# Mutational analysis of an antibody Fv designed against an Oleiphilus nucleotidyltransferase family protein

The target was a nucleotidyltransferase family protein from unclassified Oleiphilus.

Target sequence: MPVRPTFKGQPFGLSPDYVQVIAGIVYAVPSVEKAVIFGSRVKGNFHKGSDVDIALYGDLDYSTVSHIQYQLNEETKIPLFFDVVAYSLLENDALKEHIDRVGQLVPGQNS

Starting Fv, with heavy (HC) and light (LC) chains each numbered sequentially: VH: QVQLKESGPGILQPSQTLSLTCSFSGFSLKEESGYSSWIRQPSGKGLEWLAHIDWDDDKAYNPSLKSRLKISKDTSNNQVFLKITSVDTADTATYYCVQEQGRYWGQGTSVTVSS VL: DIVLTQSPGSLAVSLGQRATISCRASESLLGLINNKLHWYQQKPGQPPKLLIYRASNLRSGIPDRFSGSGSRTDFTLTINPVEADDVATYYCQQQFKIPRTFGAGTKLEIK

Structure prediction before any mutation:
Amino acid sequence: MPVRPTFKGQPFGLSPDYVQVIAGIVYAVPSVEKAVIFGSRVKGNFHKGSDVDIALYGDLDYSTVSHIQYQLNEETKIPLFFDVVAYSLLENDALKEHIDRVGQLVPGQNS
Amino acid sequence: QVQLKESGPGILQPSQTLSLTCSFSGFSLKEESGYSSWIRQPSGKGLEWLAHIDWDDDKAYNPSLKSRLKISKDTSNNQVFLKITSVDTADTATYYCVQEQGRYWGQGTSVTVSS
Amino acid sequence: DIVLTQSPGSLAVSLGQRATISCRASESLLGLINNKLHWYQQKPGQPPKLLIYRASNLRSGIPDRFSGSGSRTDFTLTINPVEADDVATYYCQQQFKIPRTFGAGTKLEIK
């Protein structure tokens, strides 16, 4: 069973308030079926200031993904940079495999 | 509203230790998850990154200044500190406190090392 | 250390025209999904101001006549159209490796 990386009991090294804000933004978009965090924050080798890498699943286009990324980076008080991709739009097989292997679900308000 | 303010001695003599303080408002270091950084700029010249620290004391330093740098923080008072030992005239610059990897900058504090 | 070479060192551009500033990195700045390259504007007596993060993302509050492009080692900041308020020095910065490094800057003037 993979152990979700935590720091001081916080999943992804993020406060519960930040996780709720992230969930509220990504799951407010009806075409987002689920969102996962990947990259260093799920591998346990991150810093508190590390980027938050998010993959979105669903029937998404580039403009929707770009808008979600803008909201996370510019319209919250979260002091981190967010990188947001749509899984279905990725052409890099190595990146898809990484997300499949390590992606950890952002808890949904409807999950 | 995030605001940062640097304070320092203004003028030093060579061989002294430069001590800088960055004070934060608009957030708490206990709740902040980004990096606090120090960057300097000699008058009319480019920018040089010196060090960063995060809330869990993960630190990094510019190796070009070797062991002369020490970064630390006081989360109870929302402050970050930088010390530079054995200063010389090449350390004359404006020193900036920077938050969230460039999103927020202080006004800078001018430091002159005069012979 | 990653060296960032900016060109030109200075340029003079007429109001309403396009300014193009280049930043070339000594090694690739491409991380997992984006390039760790930022652009700053600095006016005399002021701290730098973040314009563009991750090569092409416009910071909130920055006019859309600023744009960034490029990947890996070659990056461009474009200002179109140039306005009088754009007189400043522009710096690129990499956040791919420690130490973080800056380009030497490009001074933009109105002719």

Every structure was predicted and every binding outcome inferred from those predictions, with nothing measured.

## 1. HC Q101V + LC Y53H

In the starting design, the first incumbent, HC Q101 hydrogen-bonded to the backbone of target G49 and lay against F81. Framework residue LC Y53 touched target N73 and F81 and hydrogen-bonded to E74. Computationally, the mutant bound far less favorably than the incumbent. It yielded no reliable complex. Both mutations may have disturbed packing around target F81, but their effects could not be separated.

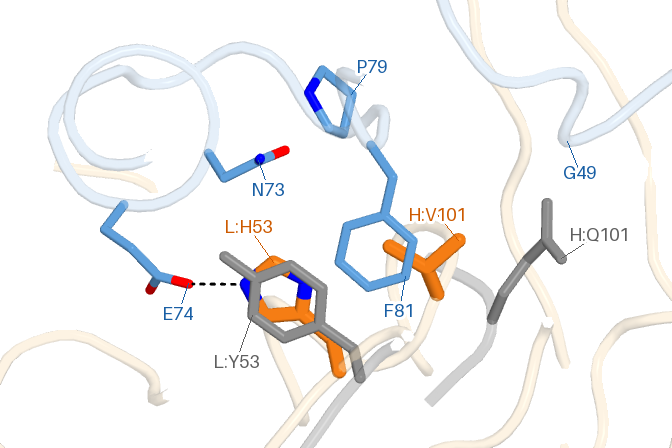
LC Y53H and HC Q101V, with old side chains in gray, new ones in orange and target G49, N73, E74, P79 and F81 in blue. In every panel, a dashed line is a polar contact in that particular model; some don't hold up in repeat predictions, and the text doesn't count them.

## 2. HC E100N + LC Y53I

HC E100, in CDR-H3, rested on target P79, while LC Y53 contacted target N73, E74 and F81. With both mutations in place, predicted binding rose sharply, and this mutant became the incumbent. The new residues preserved the packing, although LC I53 lost the hydrogen bond to E74. Elsewhere, HC S33 engaged target Y18, and HC D56 formed a salt bridge with target K8. A neutral amide and a compact hydrophobic side chain may have suited the nonpolar P79 and F81 surface, but neither was tested alone.

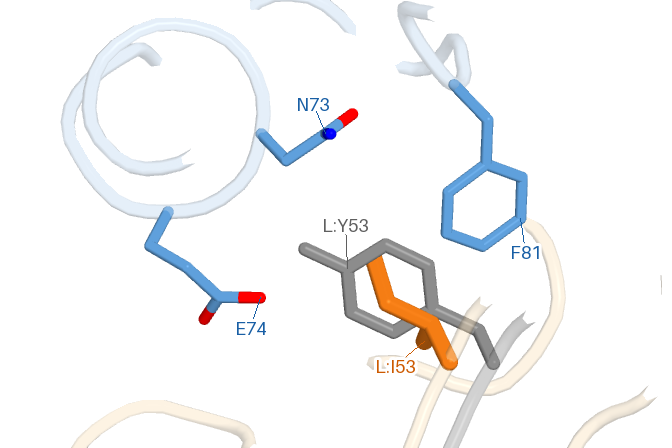
LC Y53I beside target N73, E74 and F81.

## 3. HC S33G + LC S60I

HC S33, in CDR-H1, hydrogen-bonded to target Y18 and touched P79. LC S60, in CDR-L2, lay against target E74 and bonded to it through its own backbone. The prediction flagged this mutant as probably much looser than the incumbent. HC G33 held no lasting contact, and LC I60 traded E74 for target Y70. HC E32 gained a salt bridge to target K77, while HC D56 lost its bridge to target K8. Glycine may have slackened its loop, although either mutation could have been responsible.

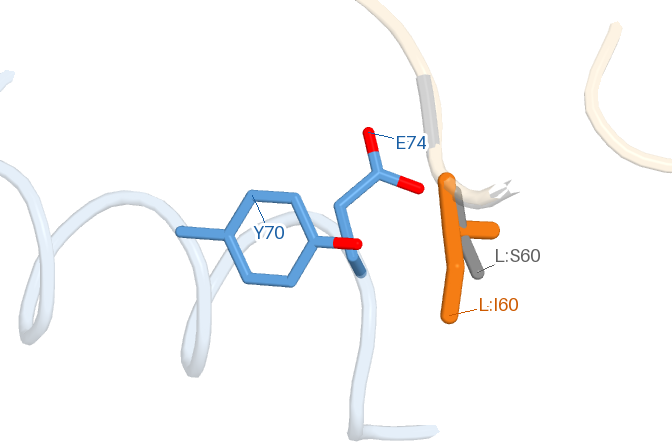
LC S60I beside target Y70 and E74.

## 4. HC S33M + LC Q95K

HC S33 contacted target Y18 and P79, whereas LC Q95, in CDR-L3, only grazed target F81. With these mutations introduced, the modelled affinity fell steeply. No dependable binding mode emerged. Methionine removed a hydroxyl and added bulk, and lysine put a charge near an aromatic ring; either could have been costly.

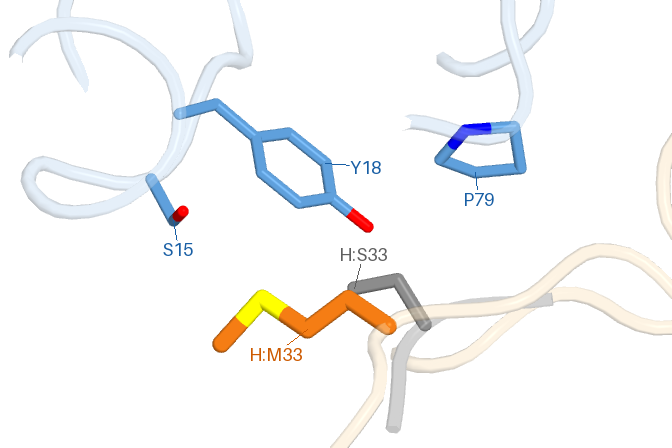
HC S33M near target S15, Y18 and P79.

## 5. HC D56H + LC I33V

HC D56, in CDR-H2, formed salt bridges with target K8 and K48 and touched F7. LC I33, in CDR-L1, sat against target F38, D83, V84 and V85. The pair was a large loss for predicted binding. The Fv could not be placed with confidence. Loss of the negative charge facing the lysines, poorer filling by the smaller valine, or both may have contributed.

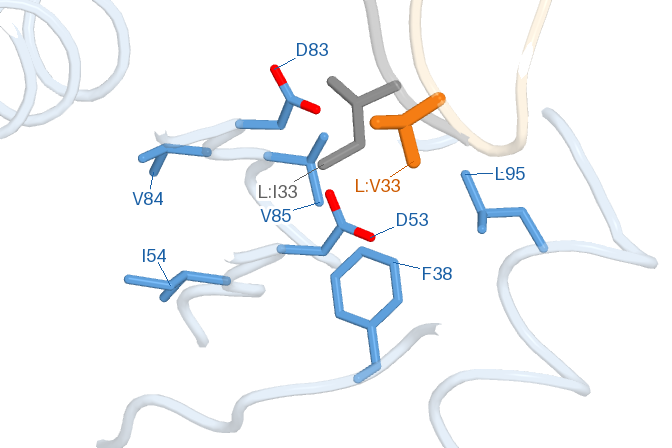
LC I33V among target F38, D53, D83, V84 and V85.

## 6. LC R59S

LC R59, in CDR-L2, lay against target E74 and formed a salt bridge with it. In the computation, the Fv carrying LC R59S bound much less favorably than the incumbent. Its position on the target became uncertain. This single mutation suggested that the ion pair mattered, since serine had neither the charge nor the reach of arginine.

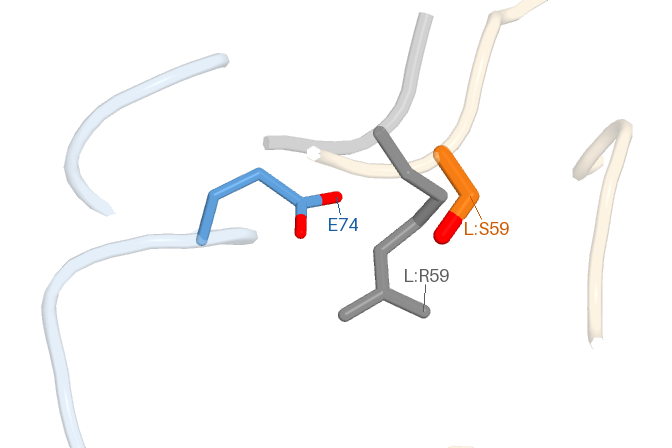
LC R59S beside target E74.

## 7. LC S60Y

LC S60 met target E74 through packing and a main-chain hydrogen bond. With LC S60Y in place, computed binding fell markedly. No trustworthy complex was obtained, so the cause remained uncertain, but the aromatic ring may have been too large for the space beside target Y70 and E74.

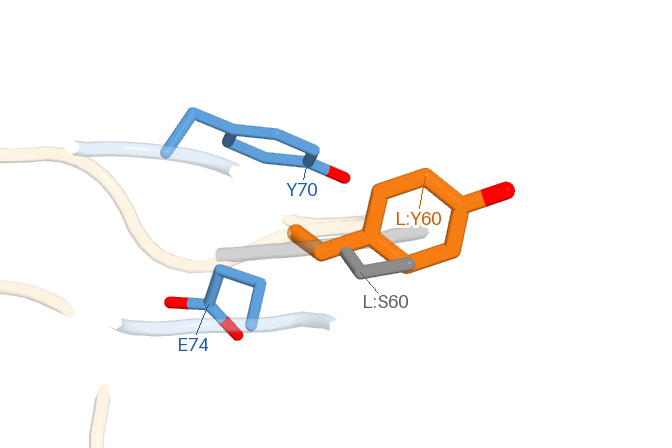
LC S60Y near target Y70 and E74.

## 8. HC R103K + LC R54P

HC R103, in CDR-H3, hydrogen-bonded to the backbone of target N73 and L80. LC R54, in CDR-L2, formed salt bridges with target D51 and D83, and both arginines touched target F81. Modelling marked the mutant as probably far looser than the incumbent. It had no well-defined pose. Lysine may have failed to reproduce the branched hydrogen bonding of arginine, while proline removed a charge and may have distorted its loop.

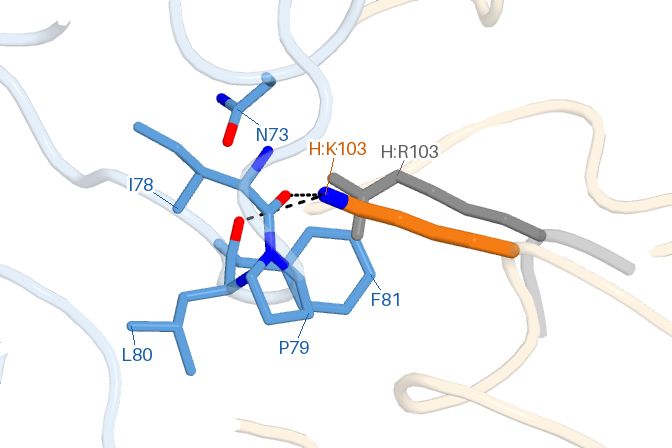
HC R103K near target N73, L80 and F81.

## 9. HC N100D

HC N100 rested against target P79. With HC N100D introduced, the expected affinity dropped substantially. No reliable interface was predicted. Because aspartate closely matches asparagine in size, burial of a negative charge near P79 was a plausible cause, consistent with the gain when glutamate was replaced in mutant 2.

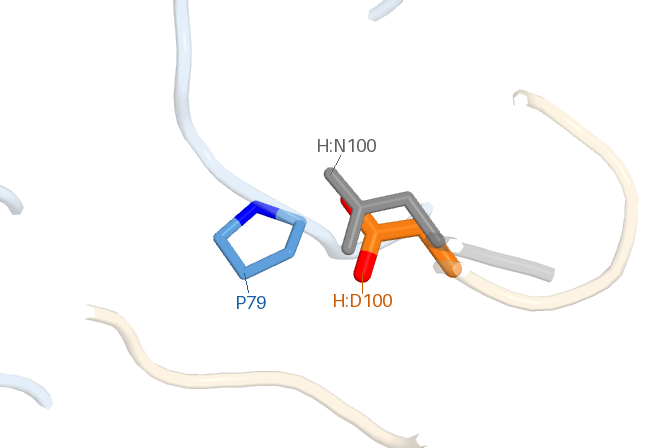
HC N100D beside target P79.

## 10. LC S60T

LC S60 adjoined target E74, which its backbone hydrogen-bonded. LC S60T was a major loss for computed binding. Threonine nevertheless hydrogen-bonded to target Y70 and E74. Contacts shifted elsewhere: HC D58 gained target K8, but HC D56 lost target F7, LC I33 exchanged target V84 for D53, and LC N34 lost target Q69. These mixed changes did not clearly explain so large a decline.

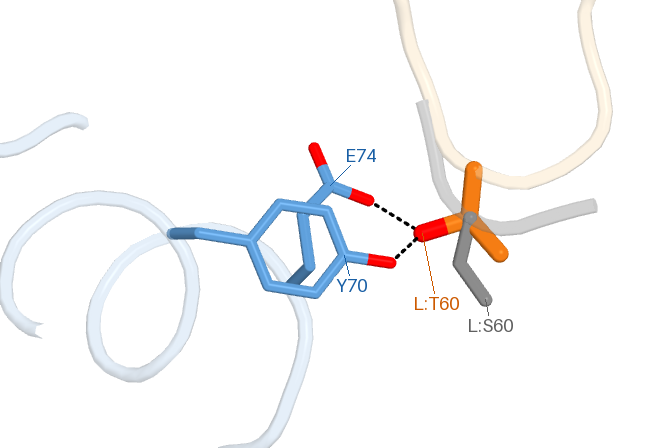
LC S60T beside target Y70 and E74.

## 11. HC G34V + LC S60I

HC G34, in CDR-H1, made only marginal contact with target P79, and LC S60 engaged target E74. Computationally, the mutant bound more favorably than the incumbent and replaced it. LC I60 packed against target Y70 and, unlike in mutant 3, kept the backbone bond to E74. HC V34 had no persistent contact, but HC E32 paired with target K77 and HC Y35 reached target P79. Valine may have steadied CDR-H1 while isoleucine added hydrophobic packing, though neither effect was isolated.

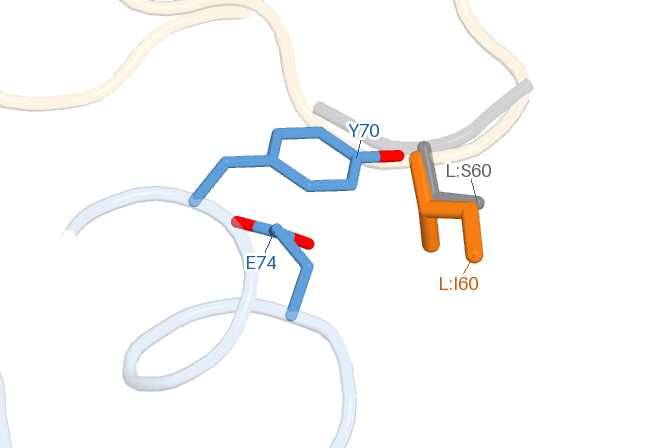
LC S60I with target Y70 and E74.

## 12. HC Q101E + LC L32K

HC Q101 now bonded to the backbone of target P79 and touched F81, while LC L32, in CDR-L1, lay on target F38. With both mutations in place, predicted binding fell sharply. HC E101 kept only the F81 contact. LC K32 touched target F38, G39 and H98 but came close to K43, and CDR-H1 lost contacts. Repulsion between the lysines and an unpaired acid beside F81 were both plausible penalties.

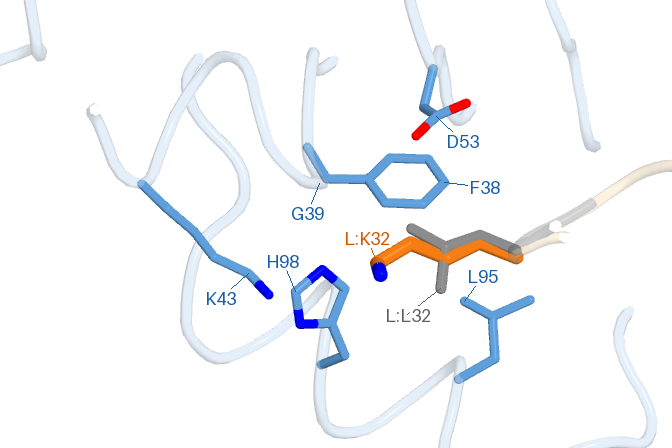
LC L32K among target F38, G39, K43 and H98.

## 13. LC R100Y

LC R100, in CDR-L3, had no consistent contact with the target. The prediction flagged LC R100Y as probably looser than the incumbent. Tyrosine made no stable contact either, but HC D54 lost its packing on target K48 and HC D58 its salt bridge to target K8. Local contacts offered no explanation, and the effect may have been indirect.

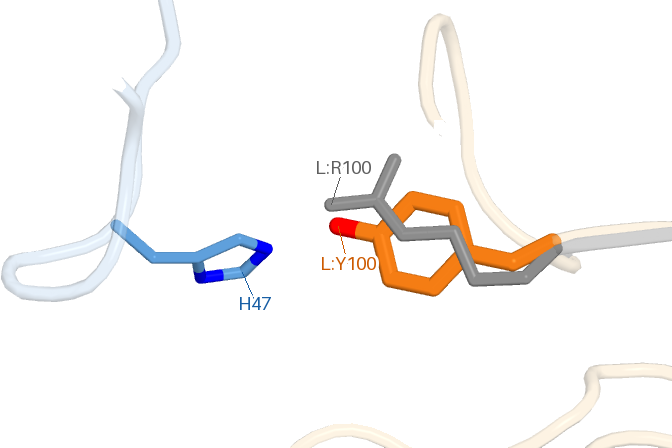
LC R100Y shown with target H47.

## 14. HC Y35G + LC I60L

HC Y35, in CDR-H1, rested on target G49 and P79, and LC I60 contacted target Y70 and E74. With the pair introduced, the computed affinity fell considerably. LC L60 retained both partners, but HC G35 disengaged, and HC E32 and S33 lost target K77 and Y18, respectively. This pattern suggested a loosened CDR-H1, without excluding a cost from leucine.

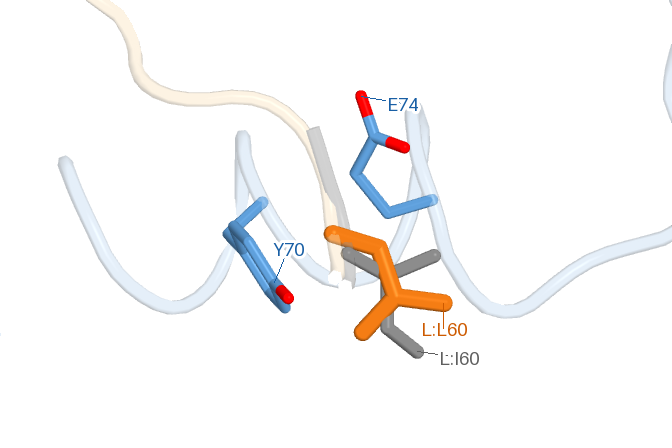
LC I60L beside target Y70 and E74.

## 15. HC E32Y + HC Q101K

HC E32, in CDR-H1, formed a salt bridge with target K77, and HC Q101 contacted target P79 and F81. The combination was a large loss for modelled binding. HC Y32 gave up the bridge and lay against target Y18, which lost its hydrogen bond to HC S33. HC K101 kept target F81, bonded to the G49 backbone and paired with D51. That pairing may have added little because the LC already supplied positive charge there, while CDR-H1 was weakened.

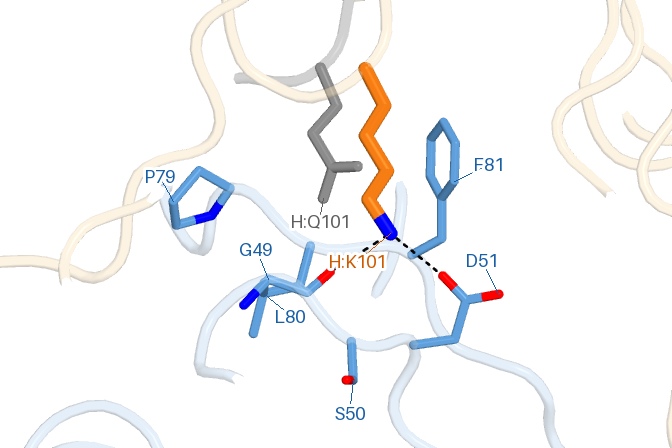
HC Q101K among target G49, D51, P79 and F81.

## 16. HC Y35F + HC R103Y

HC Y35 touched target G49 and P79, while HC R103 linked the backbones of target N73 and L80 beside F81. In the computation, this mutant bound far less favorably than the incumbent. HC F35 preserved its packing. HC Y103 kept N73 and F81 but lost L80, and LC R54 lost its salt bridge to target D51. Replacing the arginine seemed the likelier cause, although it was not tested alone.

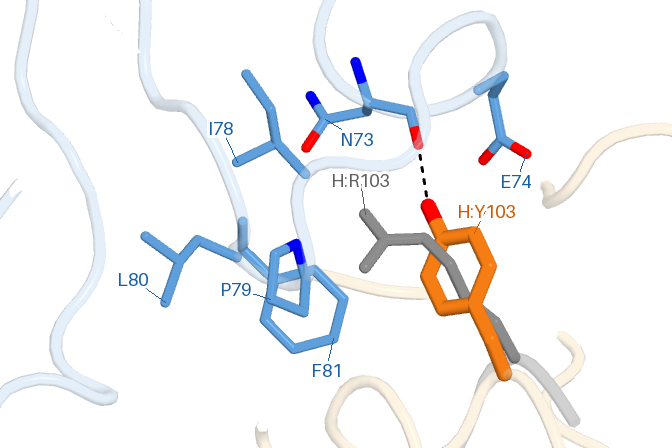
HC R103Y near target N73, L80 and F81.

## 17. HC Y35R

HC Y35 lay across target G49 and P79. With HC Y35R in place, predicted binding rose, and the mutant became the incumbent. Arginine kept only G49, but its loop changed partners. HC E32 left target K77 and hydrogen-bonded to Q10, while HC S33 left target Y18 for L80 and the K48 backbone. As arginine formed no salt bridge with the target, the gain may have come from this rearrangement.

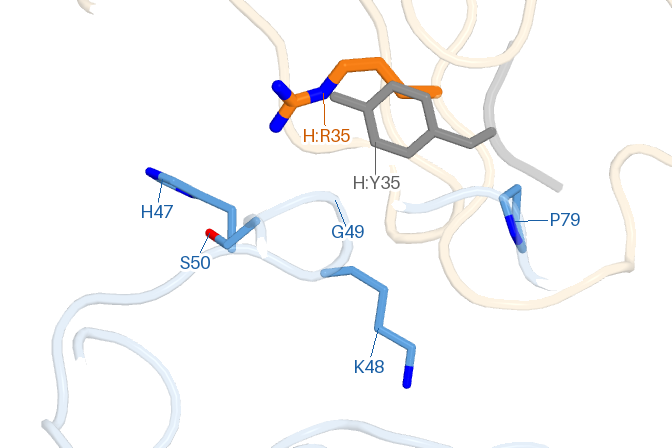
HC Y35R near target H47, K48, G49 and P79.

## 18. HC W55M

HC W55, in CDR-H2, lay against target K8 and K48. Modelling marked HC W55M as probably indistinguishable from the incumbent, which was retained. Methionine made no sustained contact, while HC S33 regained packing on target Y18. The tryptophan contacts may have contributed little, or their loss may have been offset.

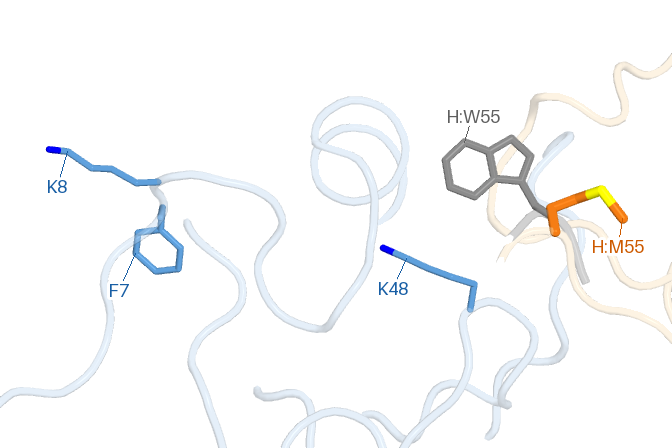
HC W55M near target F7, K8 and K48.

## Final design and target preferences

The best design was mutant 17, carrying HC G34V + HC Y35R + HC E100N + LC Y53I + LC S60I. It had a confidently modelled interface and was predicted to bind far better than the starting Fv.

Final sequence: VH: QVQLKESGPGILQPSQTLSLTCSFSGFSLKEESVRSSWIRQPSGKGLEWLAHIDWDDDKAYNPSLKSRLKISKDTSNNQVFLKITSVDTADTATYYCVQNQGRYWGQGTSVTVSS VL: DIVLTQSPGSLAVSLGQRATISCRASESLLGLINNKLHWYQQKPGQPPKLLIIRASNLRIGIPDRFSGSGSRTDFTLTINPVEADDVATYYCQQQFKIPRTFGAGTKLEIK

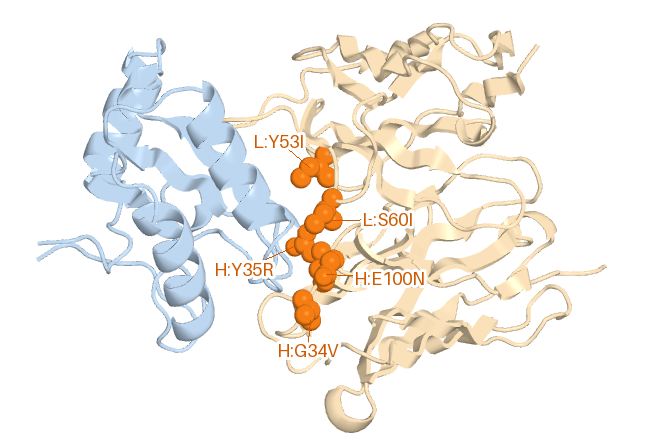
The final complex, with the target in pale blue, the Fv in pale orange and side chains that differ from the start as orange spheres.

The predictions favored a binder that surrounded target P79 and F81 and met the nearby acids with positive charge. Neutral HC N100 and Q101 and aliphatic LC I53 covered this center, with HC R103 bonding to the target backbone. LC K36 and R54 paired with target D51, LC R54 also with D83, and LC R59 with target E74. Hydrophobic LC L32 and I33 covered target F38. Single mutations supported asparagine at HC 100 and arginine at LC 59, whereas the other assignments rested on contacts or paired mutations.

Toward the edges, the models preferred arginine over tyrosine at HC 35, and valine at HC 34 together with isoleucine at LC 60. The favored designs kept a small polar serine at HC 33 and acids at HC 32 and 56 near the target's lysines, while HC 55 tolerated methionine.

The predictions argued against acids at HC 100 and possibly HC 101, new glycines in CDR-H1, lysine near target K43, and tyrosine or threonine at LC 60. They also disfavored every tested mutant that removed an arginine, including LC R100, which had no steady partner on the target. Added hydrogen bonds or salt bridges did not ensure better predicted binding when established contacts were lost elsewhere.